# Side-chain swaps in a nanobody against 5-formyltetrahydrofolate cyclo-ligase

The target was 5-formyltetrahydrofolate cyclo-ligase from Pectinatus, an enzyme of folate metabolism; the sequence used may represent a single domain. The site was a patch of loops, flanked by helices and strands, that mixed hydrophobic and acidic side chains.

Target sequence: MQNKKELRRMMLSSRRSLSSNERNIYSQSITANLINSNIYKEAAHIMAYAAMPDEVQTNMLLEKILADGKTLCIPYITDLKQGLMQAAIIKNINDLVIGTSNILTVSDNNKHYLAPEKLDLIIVPGVAFTPDKYRLGMGGGFYDRFLPQAFNAVYAGIFFSLQQVKTLPLDATDVPLDIIFTENHIWE

Starting nanobody (VHH): QVQLQESGGGLVQAGGSLRLSCAASGTIISRDTMGWYRQAPGKEREFVAAINRRDYTYYADSVKGRFTISRDNAKNTVYLQMNSLKPEDTAVYYCAVRLPLRRGLLRRSYWGQGTQVTVSS

Predicted structure:
């Protein structure tokens, strides 16, 4: 079994091999699978990330959440070194700005937090996942620290199917997801 | 039916200690994430501590180093040891359990009735 750092490097390379067209088509299918689920339909307060170029793209998802009249929260990094973040409410996609680590988020002057216990659904990115619904993140531990605070939320991963691995090196701090959506399968 | 019953609250002077207990029924807590929240008068309920099924623990910054969450799976009970208590720790403390997701259902947690902790100066 490879260590996490080497596995991240390999899986990031694999994800980057997708063409722009493939990434868009797969991201649209993942979004469709998510928004058609009862979990999405019943959720009122949703945290979802603004995607980096090589991630599962979320622009359609973010717009759909707002169009459905749901509360949208974006991750806002409060301490990069300790891997801490909050759920910051956003009401208009055009209010996203470049923040810490070149991640699109809310502006420092306009941040309003939602208490993590009020979230119904959290959309979680990653580099790799297992059928047992563990994920490999970028190494900062942001979601593993945030998720336990969100006691009521469903933890839903979104991944391209090529990000599946058989096993991951697991730490005691790794928080499993509840459900994973890919373009061709839903892992429950 | 899942039920949670907190106990161990009370009045204590600043600098003192209390140990809260939460007895669970209707679930096997070794497979759950268990947590403590608190609500001071006029404030929103806030996260205090959680313990996952692998016994990893998570704490709010305001309580790190002073509070310890633990559990006894044989007694189906979770604990919150509170040391070096401060007046700002005064609140109703709630135990909570986070159950595994059931297919097709939005996840729900279950909460206890709460126990009052009052820290006098």
């Amino acid at each position: 079994m490879q260590n996490k750092k080497e596995l991240r490097r390999m899986m990031l390379s694999s994800r980057r091999s997708l063409s722009s067209n493939e990434r868009n088509i797969y991201s649209q299918s993942i979004t469709a699978n998510l928004i058609n689920s009862n979990i999405y339909k019943e959720a009122a307060h949703i945290m979802a990330y603004a995607a980096m170029p090589d991630e599962v793209q979320t622009n359609m998802l973010l717009e759909k959440i707002l169009a459905d009249g749901k509360t949208l929260c974006i991750p806002y990094i409060t301490d990069l070194k300790q891997g801490l973040m909050q759920a910051a409410i956003i009401k208009n996609i055009n209010d996203l700005v470049i923040g810490t680590s070149n991640i699109l988020t809310v502006s420092d002057n306009n941040k309003h937090y939602l208490a993590p216990e009020k979230l119904d659904l959290i959309i979680v990115p990653g580099v790799a996942f297992t059928p047992d619904k563990y994920r490999l993140g970028m190494g900062g531990g942001f979601y593993d620290r945030f998720l336990p605070q969100a006691f009521n939320a469903v933890y839903a991963g979104i991944f391209f199917s090529l990000q599946q691995v058989k096993t991951l090196p697991l730490d005691a701090t790794d928080v499993p997801l509840d459900i994973i959506f890919t373009e061709n399968h839903i892992w429950e | 039916q899942v039920q949670l019953q907190e106990s161990g609250g009370g009045l204590v002077q600043a600098g003192g200690s209390l140990r809260l207990s939460c007895a669970a029924s209707g679930t096997i807590i070794s497979r759950d994430t268990m947590g403590w929240y608190r609500q001071a008068p006029g404030k929103e309920r806030e996260f205090v501590a959680a313990i996952n099924r692998r016994d990893y623990t998570y704490y709010a910054d305001s309580v790190k180093g002073r509070f310890t969450i633990s559990r006894d799976n044989a007694k189906n009970t979770v604990y919150l040891q509170m040391n070096s208590l401060k007046p700002e720790d005064t609140a109703v403390y709630y135990c909570a359990v986070r159950l595994p997701l059931r297919r097709g259902l939005l996840r729900r947690s279950y909460w206890g009735q709460g126990t009052q902790v009052t820290v006098s100066s």

Structures and outcomes were computed rather than measured, so every effect on binding is a prediction. Numbering is sequential along each chain and follows no antibody scheme. A script chose the swaps, all in the binder, and each candidate was compared with its parent, the best design up to that point.

In the starting model, binder Thr33, Tyr37, Ala96 and Arg98 gathered around target Phe151. CDR2 reached target Tyr134, Pro148, Ala172 and Val175, while CDR3 met target Asn152, Val154 and Asp178.

## CDR2 and its neighboring loops

The first candidate, p.Tyr58Val, replaced a CDR2 ring that lay against target Pro148 and Val175. On initial assessment, it seemed to hurt predicted binding, and the parent was kept. Valine retained Pro148 but no longer reached Val175. Elsewhere, binder Arg108 gained a salt bridge to target Asp178, while contacts with target Glu42, Glu117 and Glu188 were lost. The cost may have come from these wider changes as much as from the shorter side chain.

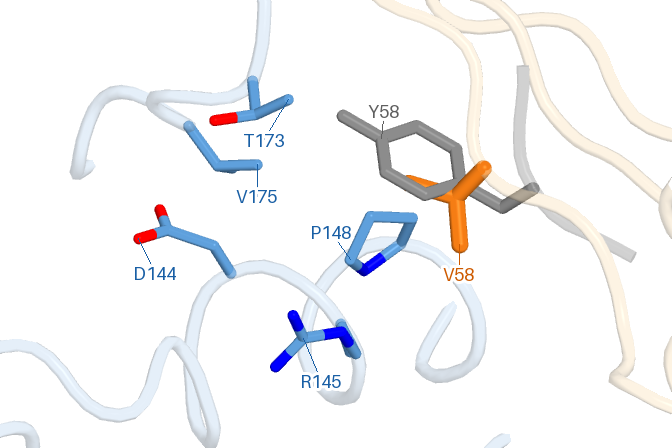
The p.Tyr58Val swap near target Pro148 and Val175, with the old side chain in gray, the new one in orange and target residues in blue. Dashes in these pictures mark polar contacts in a single prediction; the description keeps to bonds found in a majority of the models.

In p.Arg54Tyr/p.Val97Thr/p.Arg103Lys/p.Ser109Phe, the original Arg54 and Ser109 had hydrogen-bonded to target Tyr134 and Asn152, respectively. Binder Val97 had grazed target Phe151, and Arg103 had rested on target Glu188. Applied to the parent, the set strongly disfavored predicted binding and was dropped. No reliable pose emerged. A bulky ring at position 109 may have crowded the interface, but no swap was isolated.

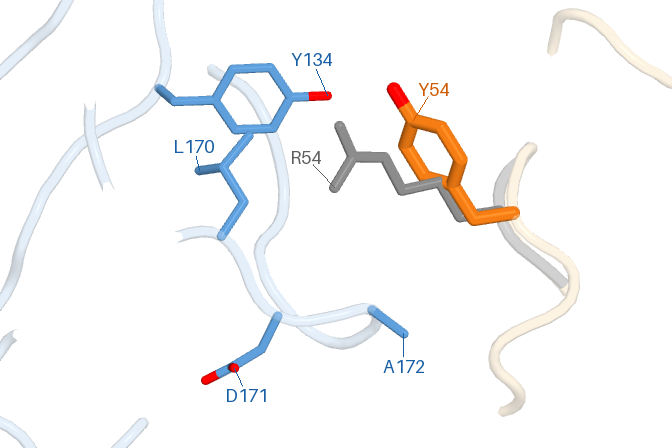
The p.Arg54Tyr swap, laid onto the parent's pose, near target Tyr134, Leu170 and Ala172.

The swap p.Arg53Thr removed a CDR2 arginine with no persistent target contact. The call was that predicted binding went up, and this candidate became the parent. Threonine made no lasting contact either. Binder Ala50 settled on target Phe151, Arg108 met target Asn152 and took over the Asp178 salt bridge from Arg107, and Arg103 left target Glu188. Any benefit was presumably indirect, perhaps through the shape of the loop.

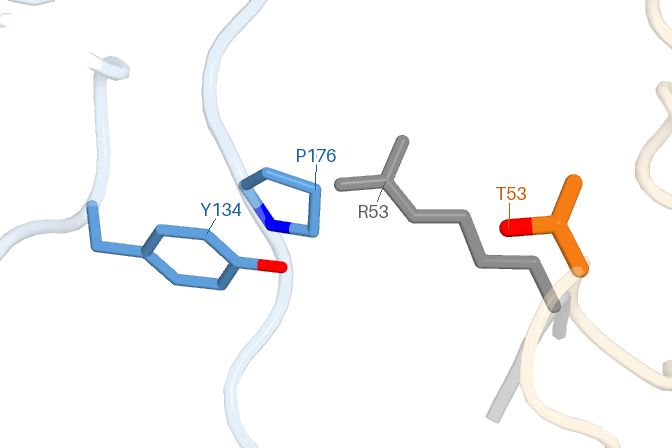
The p.Arg53Thr swap with target Tyr134 and Pro176.

## Binder Arg98 and the surrounding loops

The candidate p.Gly35Asp/p.Arg54Lys/p.Tyr58Glu/p.Arg98Asp altered all three CDRs. Binder Gly35 had brushed target Phe151, Arg54 had hydrogen-bonded to the backbone of target Asp174, and Tyr58 had covered target Pro148 and Val175. Binder Arg98 had lain on target Phe151 and Tyr155, hydrogen-bonded to Tyr155 and the Ala153 backbone, and paired with Asp178. The set appeared to hurt predicted binding severely and was discarded. The model gave no dependable pose. Carboxylates facing Asp178 and hydrophobic surface were plausible causes, though their effects could not be separated.

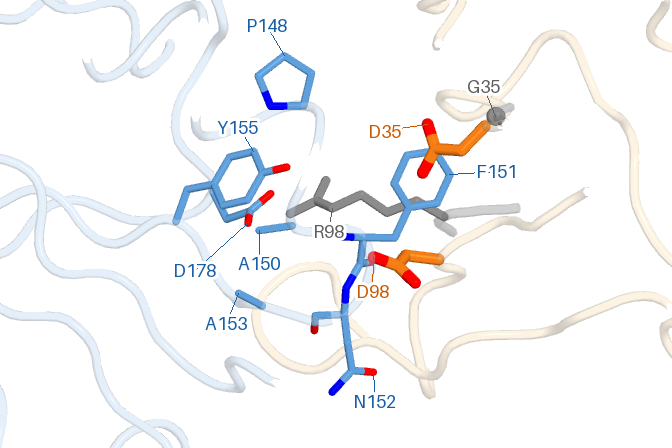
The p.Arg98Asp and p.Gly35Asp swaps, laid onto the parent's pose, near target Phe151, Tyr155 and Asp178.

Before p.Tyr56Leu/p.Tyr58Trp/p.Leu101Val/p.Arg108Pro, binder Tyr56 touched target Ala172 and Thr173, and Tyr58 touched target Pro148 and Val175. Binder Leu101 lay on target Val154 and Asp178, while Arg108 engaged target Asn152 and Asp178. These swaps strongly disfavored predicted binding and were not retained. Leu56 lost Thr173, Trp58 picked it up, and Val101 kept its partners. Pro108 lay along target Asn152 to Val154 without the salt bridge, and binder Ala50 and Trp111 lost target Phe151 and Glu117, respectively. The missing ring at 56 or proline's rigid backbone could have contributed.

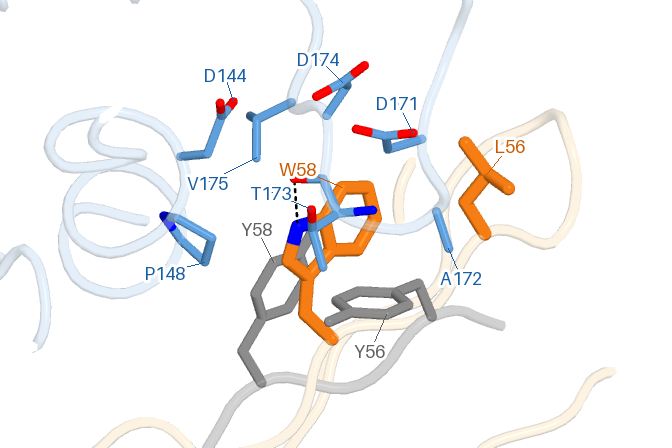
The p.Tyr58Trp and p.Tyr56Leu swaps near target Pro148, Ala172, Thr173 and Val175.

The swap p.Arg102Ser changed a CDR3 residue with no stable partner on the target. Predicted binding went down, and the parent stood. Serine also stayed clear of the target. Binder Leu101 gained target Ile179, but Ala50, Arg108 and Trp111 lost their packing on target Phe151, Asn152 and Glu117, respectively. Local contacts did not explain the result, which may have reflected a change in the loop's conformation.

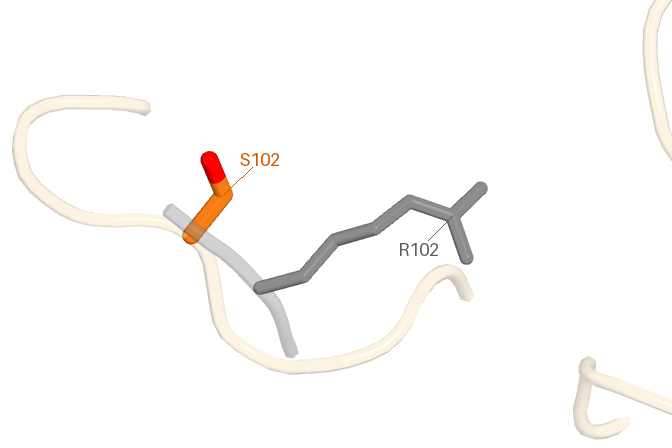
The p.Arg102Ser swap, with no target residue close enough to be drawn.

The candidate p.Ala50Pro/p.Tyr56Arg/p.Tyr58Asn/p.Arg98Pro replaced the alanine on target Phe151, the tyrosines along target Pro148 and the Ala172 loop, and the arginine paired with target Asp178. It seemed to hurt predicted binding greatly and was set aside. No credible pose was found. Proline lacks a backbone NH and can disrupt strands, so the binder's fold may have suffered along with its contacts.

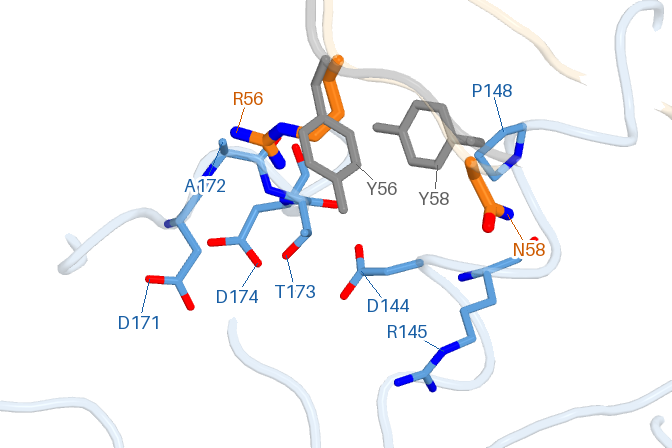
The p.Tyr58Asn and p.Tyr56Arg swaps, laid onto the parent's pose, near target Arg145, Pro148 and Thr173.

## The end of CDR3 and the face over target Pro148

The swap p.Ser109Gly removed a small side chain that rested on target Phe151. Applied to the parent, it favored predicted binding and was carried forward. The Gly109 backbone hydrogen-bonded to the Phe151 backbone and to target Asn152, and binder Trp111 came to lie against both residues. Removing the side chain probably let the two main chains approach closely enough to pair.

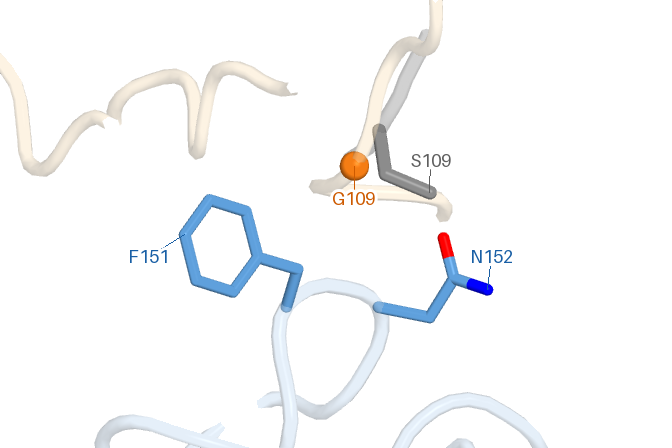
The p.Ser109Gly swap beside target Phe151 and Asn152.

The swap p.Tyr58Val was then tested in this parent, where the tyrosine touched target Pro148 and hydrogen-bonded to the backbone of target Thr173. Predicted binding was essentially flat, so the parent was unchanged. Valine kept only Pro148. Binder Arg54 also lost its bond to the target Asp171 backbone, and Leu101 left target Asp178. The contrast with the earlier test suggested that the tyrosine's value depended on the rest of the interface.

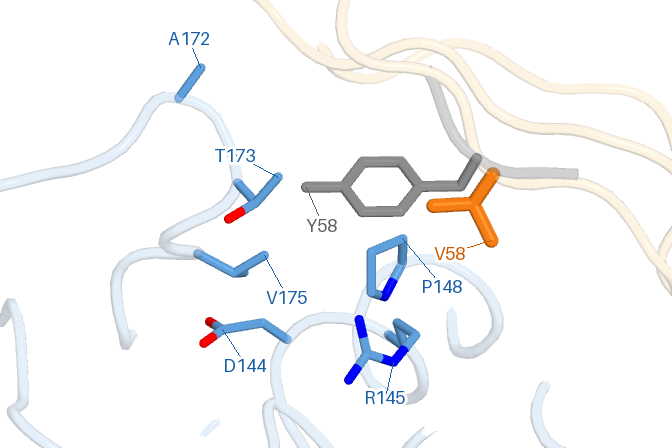
The p.Tyr58Val swap near target Pro148, Thr173 and Val175.

The candidate p.Tyr58Val/p.Arg98Lys/p.Leu106Val/p.Arg108Leu combined that swap with changes in CDR3. Both arginines had formed salt bridges with target Asp178; Arg98 had also bonded to target Tyr155, and Arg108 to the backbone of target Asn152. Binder Leu106 had rested on target Glu42. The combination appeared to hurt predicted binding and was dropped.

Val58 kept Pro148 and Val106 kept Glu42. Lys98 preserved the salt bridge but not the Tyr155 hydrogen bond. Leu108 traded its former partners for target Val154, and binder Gly109 lost its bond to Asn152. Lysine offers fewer hydrogen-bond donors than arginine, so a thinner polar network was a possible cause.

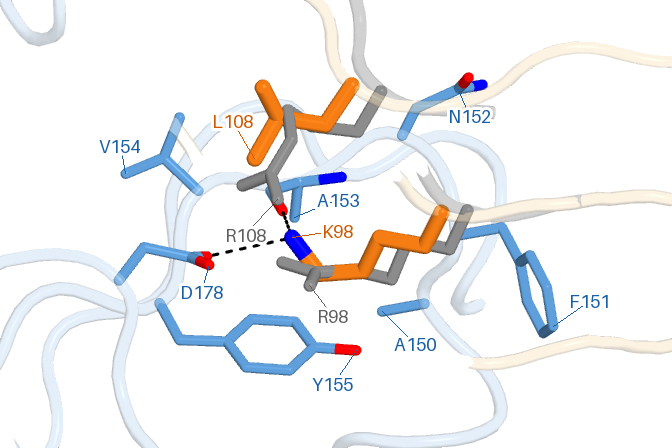
The p.Arg98Lys and p.Arg108Leu swaps near target Asn152, Val154, Tyr155 and Asp178.

The swap p.Thr33Ile changed a CDR1 threonine in contact with target Phe151. In this parent it disfavored predicted binding and was not kept. Isoleucine touched the same ring and gained no new partner, so the contacts left the decline unexplained.

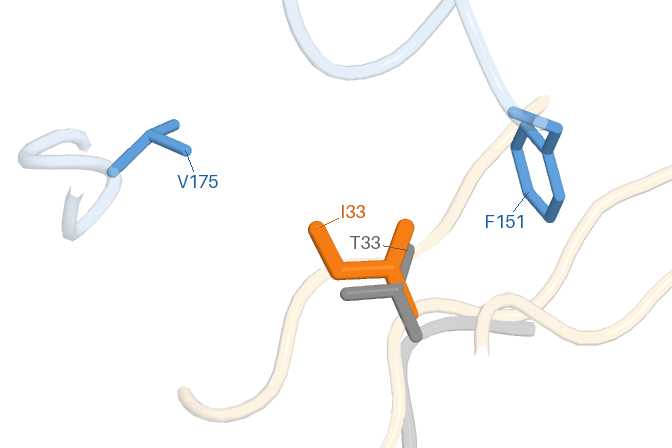
The p.Thr33Ile swap near target Phe151 and Val175.

In p.Asp32Asn/p.Thr33Ile/p.Tyr58Val/p.Arg108Leu, the original Asp32 had no sustained target contact. Binder Thr33 had touched target Phe151, Tyr58 had met target Pro148 and Thr173, and Arg108 had engaged target Asn152 and Asp178. Here predicted binding went up, and all the swaps passed into the new parent.

Asn32 remained off the target, but Ile33 now spanned target Pro148, Phe151 and Tyr155. Val58 lay on target Pro148 and Gln149, and binder Ala50 also reached Pro148. Leu108 gave up the salt bridge, kept the backbone bond to Asn152 and rested on target Val154. Because neither Ile33 nor Val58 had helped alone, the gain may have come from joint repacking, although no single swap could be credited.

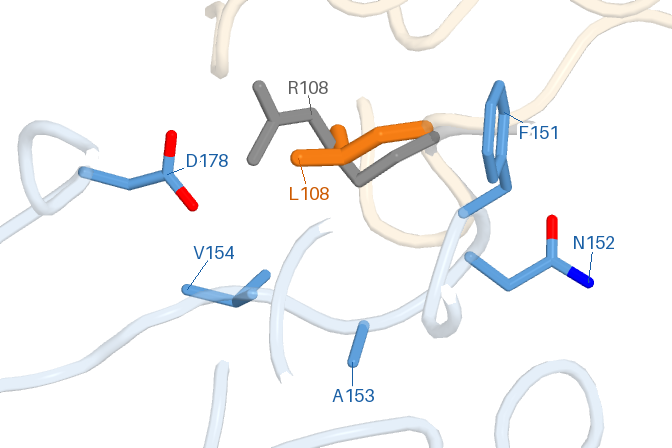
The p.Arg108Leu swap near target Asn152, Val154 and Asp178.

## Around target Phe151 and the rim of the site

The swap p.Ala50Gly deleted a methyl group that sat against target Pro148 and Phe151. It seemed to hurt predicted binding severely, and the parent was retained. Glycine held no lasting contact, and binder Tyr56 lost target Ala172. The methyl probably filled a small hydrophobic space that glycine left empty.

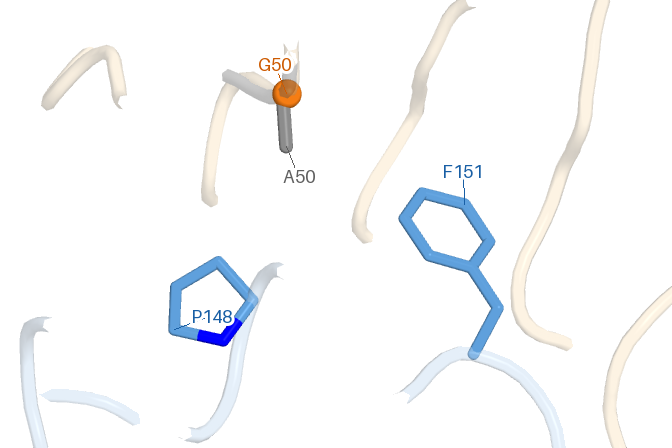
The p.Ala50Gly swap beside target Pro148 and Phe151.

The candidate p.Ala50Asp/p.Tyr56Ile/p.Arg107Ile/p.Leu108Glu changed the same alanine and binder Tyr56, which hydrogen-bonded to target Arg145 and lay on Ala172 and Thr173. Binder Arg107 had formed a salt bridge with target Asp120 and touched Asn152, while Leu108 had met target Asn152 and Val154. The set strongly disfavored predicted binding and was discarded. It yielded no trustworthy pose. Placing acids against hydrophobic surface was a likely burden, but the swaps were not tested separately.

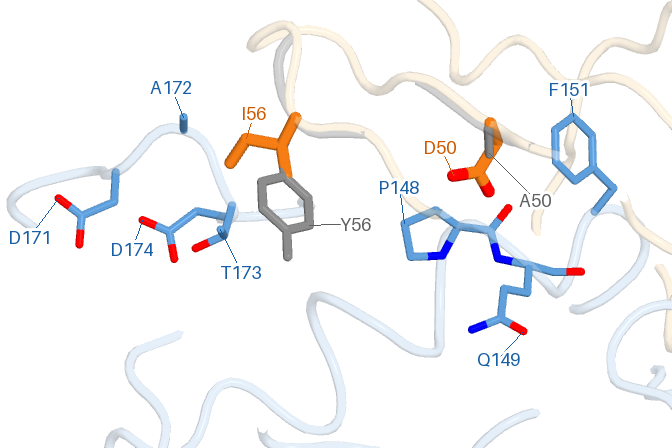
The p.Tyr56Ile and p.Ala50Asp swaps, laid onto the parent's pose, near target Pro148, Phe151 and Ala172.

The swap p.Leu106Phe enlarged a CDR3 side chain resting on target Ile39 and Glu42. Predicted binding was about level, and the parent stayed. Phenylalanine kept both partners and added target Asn38, while binder Tyr56 lost target Ala172. This edge of the site apparently had room for a ring without rewarding it.

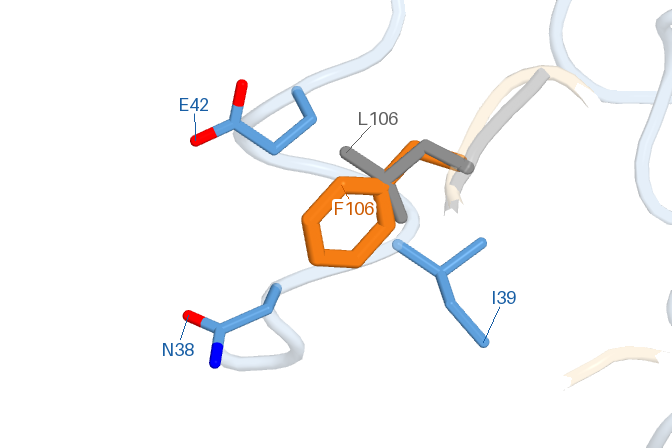
The p.Leu106Phe swap near target Asn38, Ile39 and Glu42.

The swap p.Gly109Arg added a long side chain where the binder backbone bonded to target Phe151 and Asn152. It appeared to hurt predicted binding greatly and was not adopted. Arginine touched both residues, but the hydrogen bonds disappeared, as did the neighboring backbone bond from Leu108. Binder Arg107 lost Asn152 and Trp111 lost Phe151. As with serine, a side chain here seemed to hold the main chains apart.

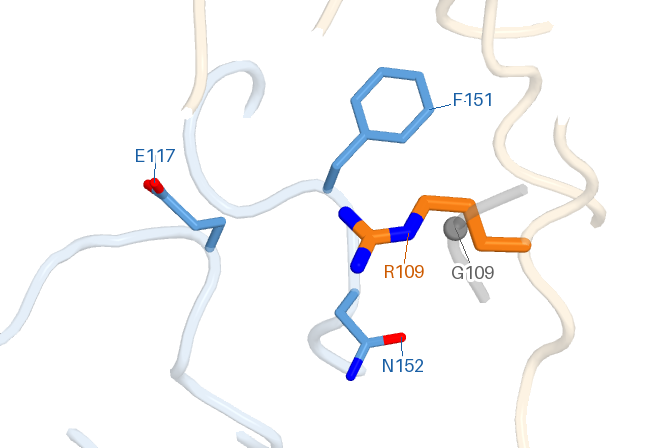
The p.Gly109Arg swap near target Glu117, Phe151 and Asn152.

The swap p.Ala50Arg put a large, charged residue in place of the methyl on target Pro148 and Phe151. It strongly disfavored predicted binding, leaving the parent in place. The pose shifted, and arginine only grazed target Asp174 and Val175. Binder Tyr37 and Phe47 found Pro148 and Val58 found target Thr173, but Ile33 lost Pro148, Phe151 and Tyr155. The space was probably too small for arginine.

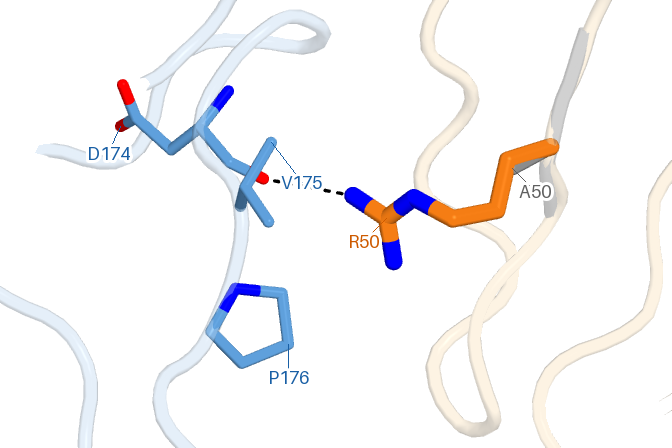
The p.Ala50Arg swap, with the parent laid onto the new pose, near target Asp174, Val175 and Pro176.

The swap p.Tyr56Glu replaced the ring that bonded to target Arg145 and covered Ala172 and Thr173. Predicted binding fell sharply, and the swap was not kept. Glutamate touched only Thr173 and formed no salt bridge with Arg145. Binder Asn52 lost its bond to the Ala172 backbone, and Arg54 moved there from target Leu170 and Asp171. A negative charge evidently did not replace the ring's packing and may have been repelled by nearby target aspartates.

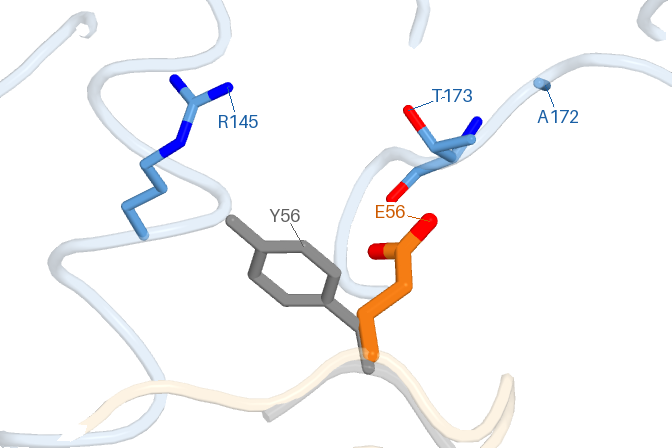
The p.Tyr56Glu swap near target Arg145, Ala172 and Thr173.

## The resulting design

The best design carried p.Asp32Asn/p.Thr33Ile/p.Arg53Thr/p.Tyr58Val/p.Arg108Leu/p.Ser109Gly. Its predicted binding was far better than that of the starting nanobody, and its interface was modeled with confidence.

Final sequence: QVQLQESGGGLVQAGGSLRLSCAASGTIISRNIMGWYRQAPGKEREFVAAINTRDYTVYADSVKGRFTISRDNAKNTVYLQMNSLKPEDTAVYYCAVRLPLRRGLLRLGYWGQGTQVTVSS

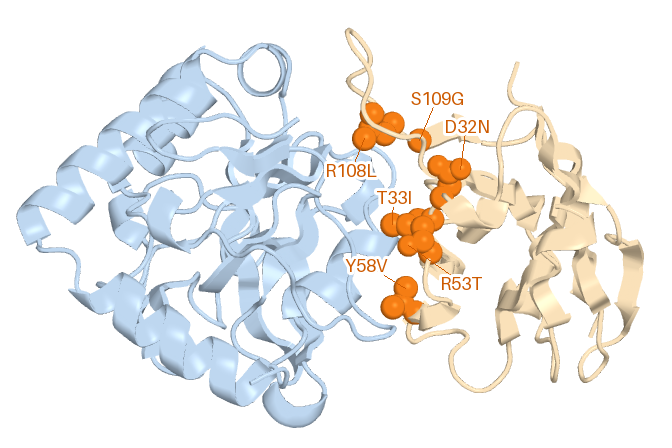
The whole final complex, with the target in pale blue, the binder in pale orange and side chains that differ from the start as orange spheres.

## What the predictions favor at this site

The predictions favored close hydrophobic packing around target Pro148 and Phe151, supplied by binder Ile33, Tyr37, Ala50, Val58, Ala96 and Trp111. Position 50 called for a small nonpolar side chain, with alanine far ahead of glycine or arginine. Position 109 was best left as glycine, allowing CDR3 to hydrogen-bond through its backbone to target Phe151 and Asn152. Binder Ile33, Val58 and Leu108 were favored only as a group with Asn32.

Around this core, the models supported tyrosine at binder position 56, against target Arg145 and Ala172. They also supported arginine at 98, between target Tyr155 and Asp178, although it was never swapped alone. Binder position 106 accepted leucine or phenylalanine, and positions 53 and 102 mattered despite lacking steady contacts. The changes to avoid were bulk at 50 or 109, an emptied space at 50, an acid at 56 and, more tentatively, acids or prolines elsewhere in the contact surface.